The target is a bacterial MIP18 family-like domain-containing protein: MPLTKEEILEALRNVYDPEIPVDIVNLGLIYDVHVGEGVVRVKMTTTASGCPVGNLIAAEARKAIGKLAETRCVLARHESMPEIEVELVDDPPWDEARVSEDGRRMLGWR

The starting binder is a nanobody (VHH): QVQLVESGGGLVQAGGSLRLSCAASGSISFVIRMGWYRQAPGKQRELVAAIKLGGRIEYADSVKGRFTLSRDNAKNTVYLQMNSLKPEDTAVYYCNVRSRGEYWGQGTQVTVSS

The predicted pose of the binder on its target:
């Protein structure tokens, strides 16, 4: 039984930017989620390009998805874990306009 | 809490120059956007210039080439150099910071006489 995009995004809401107190989904860092046969691919960015912190966030994202997938495999008796790929991209660069309504509320913006 | 201290407004003749400054004080851990908006009587508040996270500066089309925003990161201070001023630039200019919360200065009047 494959993971859904919605389940992946929910898992990713547990991953926070280390400086800005908003999860990476509400902050608008997730550009794409693809679920295929035996693979989950996430395309994401960071608030500052080329930063080693970005690699740490990507690792936390991979870990959150991995934990979701592991729990599913145990409960559903899946035969194998999917490949989980998280790609950091710089284009288009992140902009504050990508912050969700909930993210704006978390930051105290209008 | 963040406090914004604005200075530099005033009365100037068309073609003249003014330099606005805005110092953000208090504890700031991150800055998403810092810069200037303006509001003329009967009009909506509009962006003039802002520096965004990552260093990119956005200008309103009406001020490009005449206004220059710069930032002193060590002091969390932004400066707006306003050259070739026109009567249409007359407005109250507001400093704005988006961080944990959104903050506005009290506004400083810029009046450009013809």
């Amino acid at each position: 039984m494959p993971l859904t995009k919605e389940e992946i995004l929910e898992a990713l809401r547990n991953v926070y930017d280390p400086e800005i107190p908003v999860d990476i989904v509400n902050l608008g860092l997730i550009y794409d989620v693809h679920v295929g046969e035996g693979v989950v691919r996430v395309k994401m960015t960071t608030t500052a390009s080329g930063c080693p912190v970005g690699n740490l966030i990507a690792a936390e994202a991979r870990k959150a998805i991995g934990k979701l997938a592991e729990t599913r495999c145990v409960l559903a008796r899946h035969e194998s874990m999917p490949e989980i790929e998280v790609e950091l991209v710089d284009d288009p660069p992140w902009d504050e306009a990508r912050v969700s309504e909930d993210g704006r509320r978390m930051l105290g913006w209008r | 809490q963040v406090q914004l201290v604005e200075s530099g407004g005033g009365l100037v003749q068309a073609g003249g120059s003014l330099r606005l400054s805005c110092a953000a004080s208090g504890s700031i851990s991150f800055v998403i956007r810092m810069g200037w908006y303006r509001q003329a009587p009967g009009k909506q508040r509009e962006l003039v210039a802002a520096i965004k996270l990552g260093g990119r500066i956005e200008y309103a089309d009406s001020v490009k080439g005449r206004f220059t925003l710069s930032r002193d990161n060590a002091k969390n201070t932004v400066y707006l150099q306003m050259n070739s001023l026109k009567p249409e630039d007359t407005a109250v200019y507001y400093c704005n910071v988006r961080s944990r919360g959104e903050y506005w200065g009290q506004g400083t009047q810029v009046t450009v006489s013809s």

Both chains are numbered sequentially, without an antibody numbering scheme. Every structure and binding outcome here comes from computation, not measurement.

The site is mostly loops. On the target, it combines hydrophobic I20, P21, W94, L107 and W109 with acidic D95 and E96. The nanobody's CDR1 lies across the hydrophobic residues and E96, CDR2 meets T47, W94 and D95, and CDR3 runs along L107 and W109. Each trial alters the best design so far, called the template. Substitutions are always in the binder.

Problem: What does I32→V + L53→W do? I32 in CDR1 packs against target I20, W94, E96 and W109, and L53 in CDR2 against target T47 and W94.

Solution: Predicted binding is far weaker, and no reliable pose emerges. One side chain shrinks while another grows on the same patch, but their effects cannot be separated. The starting design remains the template.

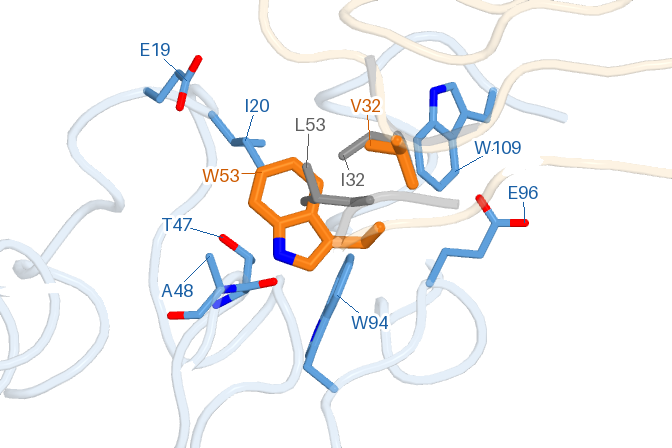
I32→V + L53→W overlaid on the template's pose near target I20, T47 and W94, with old side chains gray, new ones orange and target residues blue. Only one of the repeated predictions is pictured each time, with dashes for its possible hydrogen bonds; the description keeps to bonds found in a majority of the models.

Problem: How does V31→I + R98→L fare? V31 has no steady target contact. R98 in CDR3 forms a salt bridge with target E96 and rests on W109, close to the target's positively charged R104.

Solution: Predicted binding is stronger, and this becomes the template. I31 still makes no steady contact, while L98 packs against target E96 and W109. Binder K52 gains a salt bridge to E96, although binder R33 loses its packing there and binder E58 approaches the like-charged target D95. Leucine plausibly helps by covering W109 without repelling R104, though I31 may contribute indirectly.

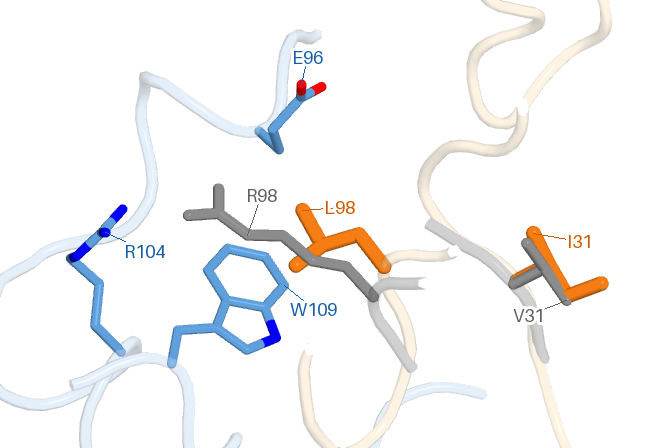
R98→L + V31→I, with target E96, R104 and W109.

Problem: What about R33→K + R100→Y? R33 pairs with target E96, while R100 only grazes target P21 and L107.

Solution: The variant ranks about level, so the template stays. K33 keeps the salt bridge and packs against E96, Y100 settles on L107, and binder E102 gains contacts with target W109 and the R110 backbone. These additions bring no clear predicted benefit.

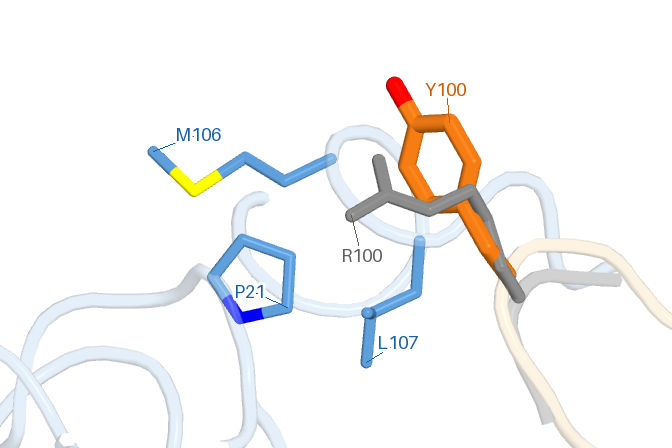
R100→Y, with target P21, M106 and L107.

Problem: Is there room for G54→S + G101→K? G54 in CDR2 brushes target T47 and A48, and G101 in CDR3 makes a backbone-to-backbone hydrogen bond with target L107.

Solution: The pair is predicted to impair binding severely, leaving no dependable pose, and is dropped. Glycine fits tight spaces and permits unusual backbone angles, so either loop may need it.

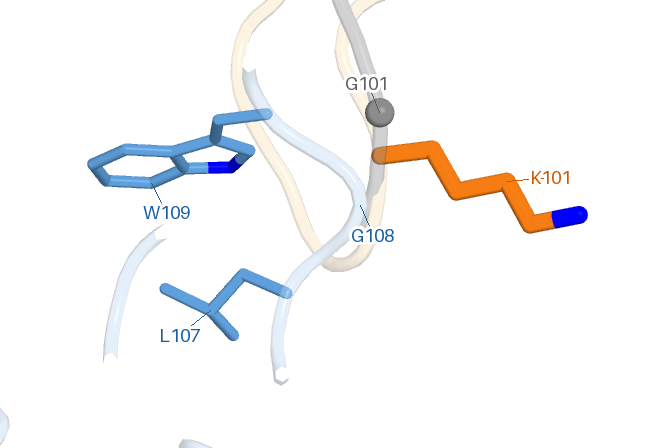
G101→K, with target L107, G108 and W109.

Problem: What happens with L53→N + R56→Y? L53 sits on target T47 and W94, and R56, also in CDR2, only skims target P93 in this template.

Solution: The variant ranks lower and is set aside. N53 hydrogen-bonds to T47 but gives up the packing, and Y56 finds no steady partner. One polar bond probably cannot replace hydrophobic cover on W94, though losing arginine's charge may also matter.

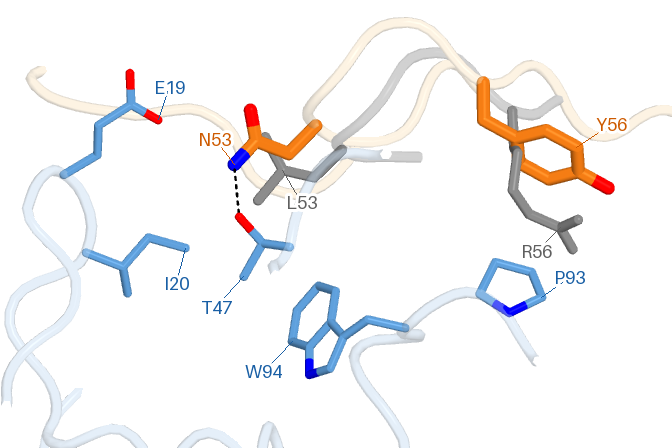
L53→N + R56→Y, with target T47, P93 and W94.

Problem: And L53→W + S99→A? L53 has the same contacts, while S99 in CDR3 hydrogen-bonds to target W109 through its backbone.

Solution: This pair is predicted to improve binding and becomes the template. W53 spreads over target E19, I20, T47 and W94 and hydrogen-bonds to the T47 backbone. A99 keeps its bond, which needs no serine hydroxyl. Binder R56 gains a hydrogen bond to the target W94 backbone, binder E102 packs on target W109, and binder E58 moves away from target D95. Packing on target E96 shifts from binder K52 and L98 to R33.

The broad tryptophan ring is the likeliest source of the gain, although it is not tested alone. Its result in the first trial suggests that the surrounding sequence matters.

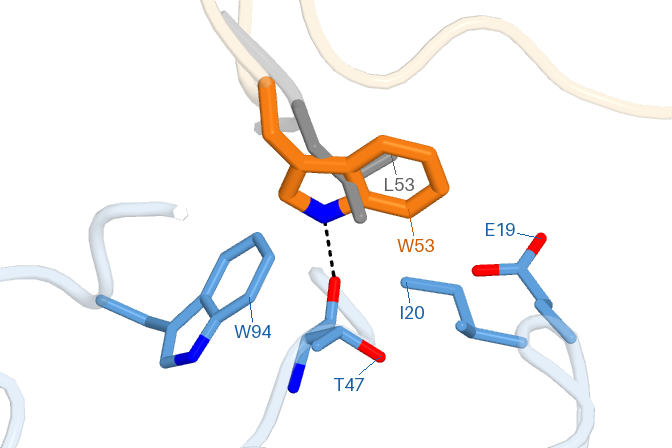
L53→W, with target E19, I20, T47 and W94.

Problem: How does CDR3 respond to L98→M + R100→K? L98 rests on target W109, and R100 has only glancing contact with target P21 and L107.

Solution: Predicted binding is weaker, so the template is unchanged. M98 still touches W109 and K100 hydrogen-bonds to the target M106 backbone, but binder K52 loses its salt bridge to target E96. That loss, or methionine's greater flexibility, may outweigh the new bond.

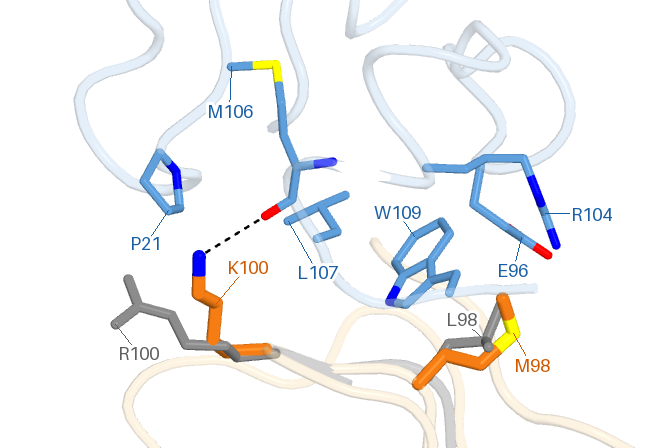
L98→M + R100→K, with target E96, M106 and W109.

Problem: What follows from K52→F + L98→V? K52 in CDR2 forms salt bridges with target D95 and E96, and L98 covers target W109.

Solution: The variant ranks far lower, lacks a credible pose and is discarded. Phenylalanine cannot pair with the two acids, and the shorter valine may not reach W109.

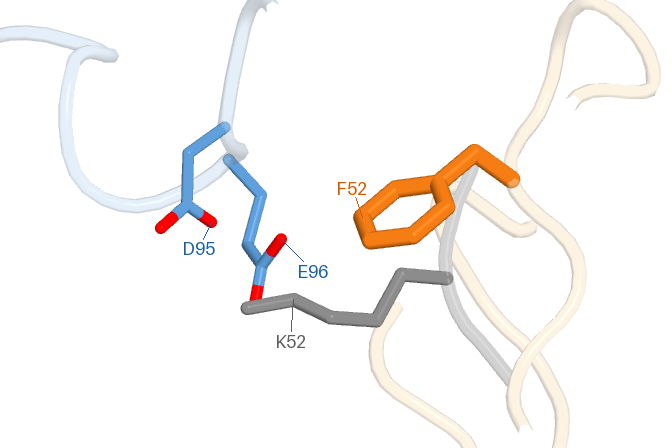
K52→F, with target D95 and E96.

Problem: Where does K52→S + R56→P lead? Alongside K52's salt bridges, R56 now pairs with target D95, packs on P93 and hydrogen-bonds to the W94 backbone.

Solution: Predicted binding is much weaker, with no settled pose, and the template stands. Both positive charges facing D95 are gone, a likely cause, and proline may also distort CDR2.

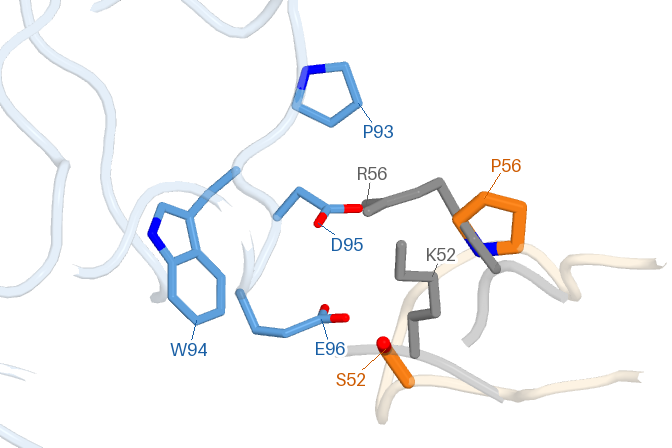
K52→S + R56→P overlaid on the template's pose, with target P93, W94, D95 and E96.

Problem: What is the effect of W53→F + L98→W? W53 spans target E19, I20, T47 and W94, and L98 lies against target W109.

Solution: The design ranks far lower and is not kept; its placement is uncertain. Phenylalanine has a smaller ring and no hydrogen-bond donor for T47. Yet leucine also supports a pose at 53, so crowding by W98 is a reasonable suspect.

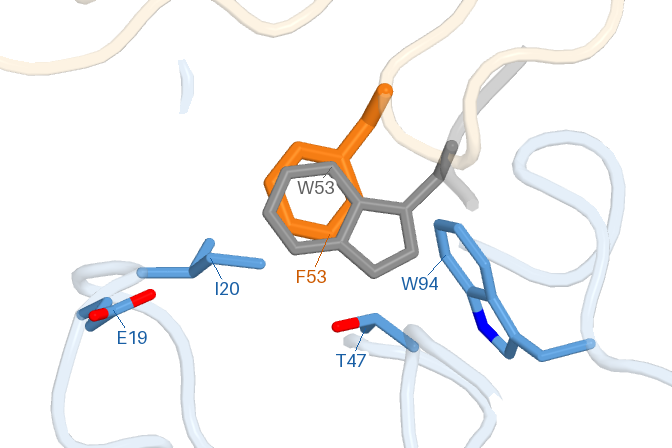
W53→F, with target E19, I20, T47 and W94.

Problem: How does L98→F + G101→F compare? These CDR3 residues contact target W109 and the target L107 backbone, respectively.

Solution: The substitutions are predicted to impair binding greatly, and neither is retained. There is no reliable pose to inspect, but two new rings could push CDR3 away from the target backbone.

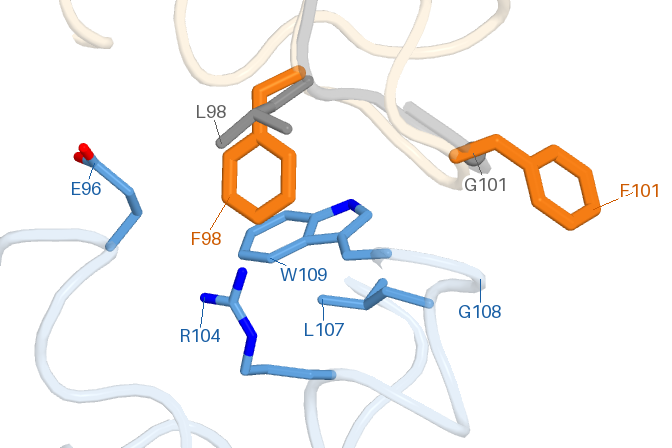
L98→F + G101→F overlaid on the template's pose, with target L107, G108 and W109.

Problem: What about R56→L + L98→D? R56 engages target P93, W94 and D95, while L98 packs on target W109.

Solution: Predicted binding is far weaker, without a convincing pose, so the template stays. Leucine cannot make arginine's polar bonds, and aspartate would put a negative charge near target E96. Either could be costly.

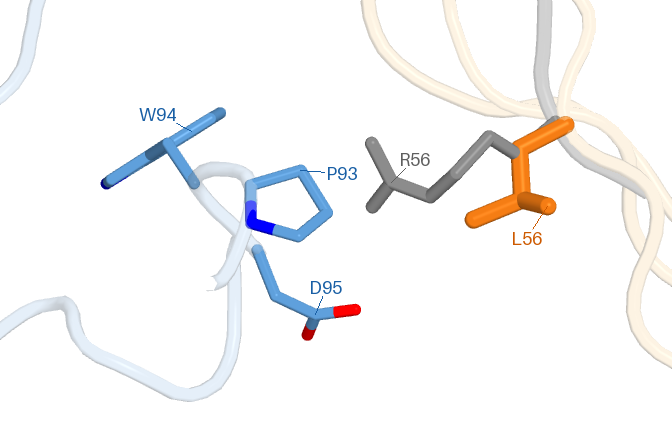
R56→L overlaid on the template's pose, with target P93, W94 and D95.

Problem: Does R56→L + L98→F, replacing those same contacts with P93 through D95 and with W109 on the target, behave differently?

Solution: It too ranks far below the template, with no trustworthy pose, and is dropped. The shared loss of R56 could explain both results, but F98 has also appeared in another poorly ranked pair.

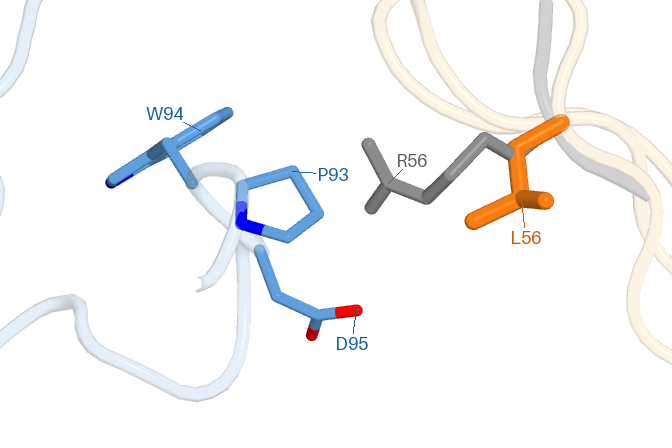
R56→L overlaid on the template's pose beside target P93, W94 and D95.

Problem: What does R100→K + G101→S do? R100 lightly touches target P21 and L107, and G101 bonds to the L107 backbone.

Solution: Predicted binding is much weaker, no firm pose is found, and the template is retained. Because K100 allowed a pose earlier, suspicion falls on S101. Even a small side chain may disturb this stretch of CDR3.

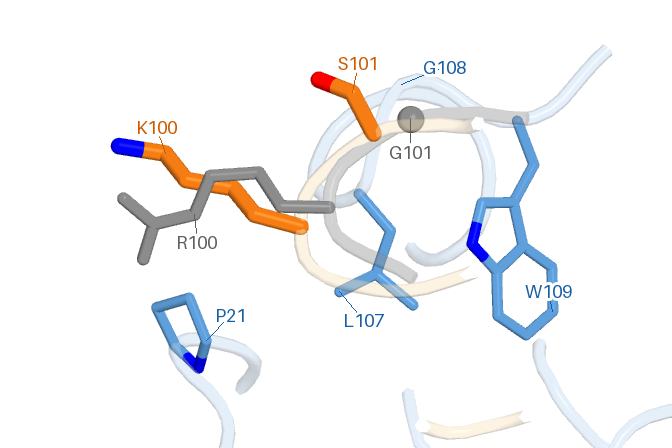
R100→K + G101→S, with target P21, L107, G108 and W109.

Problem: How does CDR1 take I32→V + R33→K? I32 packs against target I20, W94, E96 and W109, and R33 both packs and pairs with target E96.

Solution: The variant ranks higher and becomes the template. V32 and K33 keep the same partners, so the contacts do not explain the gain. V32 and W53, the pair from the first trial, now coexist, which again points to the importance of sequence context.

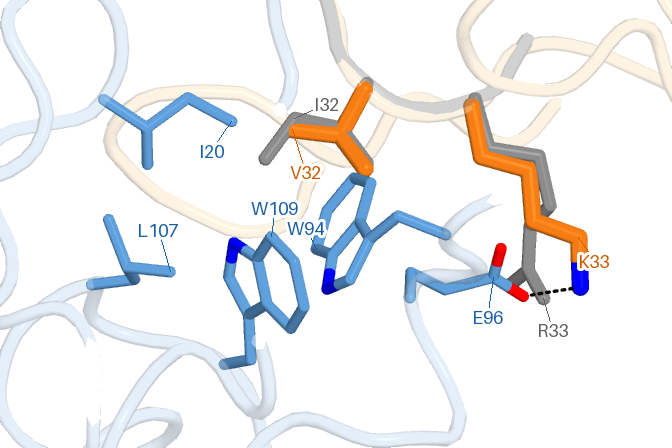
I32→V + R33→K, with target I20, W94, E96 and W109.

Problem: What comes of L98→E + E102→N? L98 and E102 both pack on target W109, and E102 also hydrogen-bonds to the target backbone at G108 and R110.

Solution: The pair is predicted to impair binding sharply, leaves the pose unresolved and is not adopted. E98 may repel target E96, and the shorter N102 may fall short of its partners.

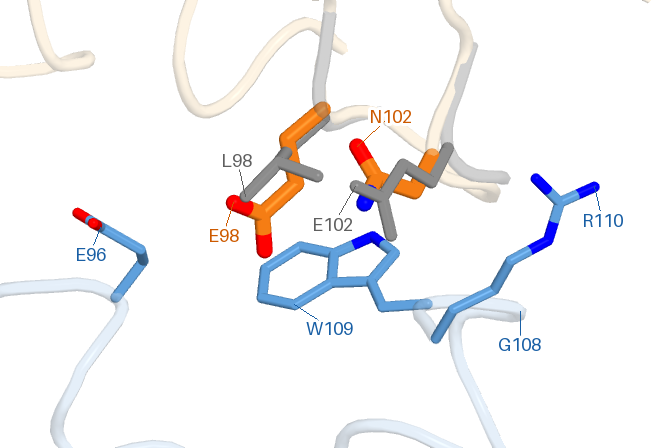
L98→E + E102→N overlaid on the template's pose, with target E96, G108, W109 and R110.

The best design overall carries V31→I + I32→V + R33→K + L53→W + R98→L + S99→A. Its predicted binding is far stronger than the starting design's, and its interface is modelled with confidence.

Its sequence is: QVQLVESGGGLVQAGGSLRLSCAASGSISFIVKMGWYRQAPGKQRELVAAIKWGGRIEYADSVKGRFTLSRDNAKNTVYLQMNSLKPEDTAVYYCNVLARGEYWGQGTQVTVSS

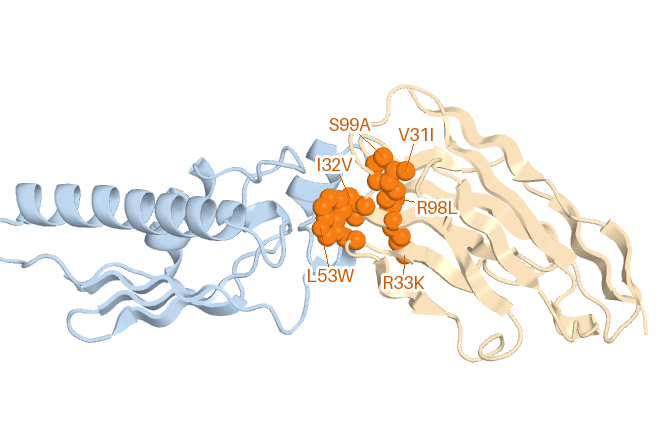
The final complex, with the target pale blue, the binder pale orange and the substituted side chains as orange spheres.

The predictions favor a binder that covers this target's hydrophobic residues and meets its acids with positive charge. Binder F30 and V32 cover the patch around target I20, and tryptophan at 53 extends that cover across target T47 and W94. Binder K33 pairs with target E96, while K52 and R56 pair with D95. In CDR3, the predictions favor leucine at 98 against target W109, with A99, G101 and E102 hydrogen-bonding along target L107 through R110.

Since substitutions come in pairs, the warnings are inferences. The predictions argue against removing the positive charges at binder 52 and 56, putting a small polar residue at 53, placing acids or aromatic rings at 98, and adding a side chain at 101.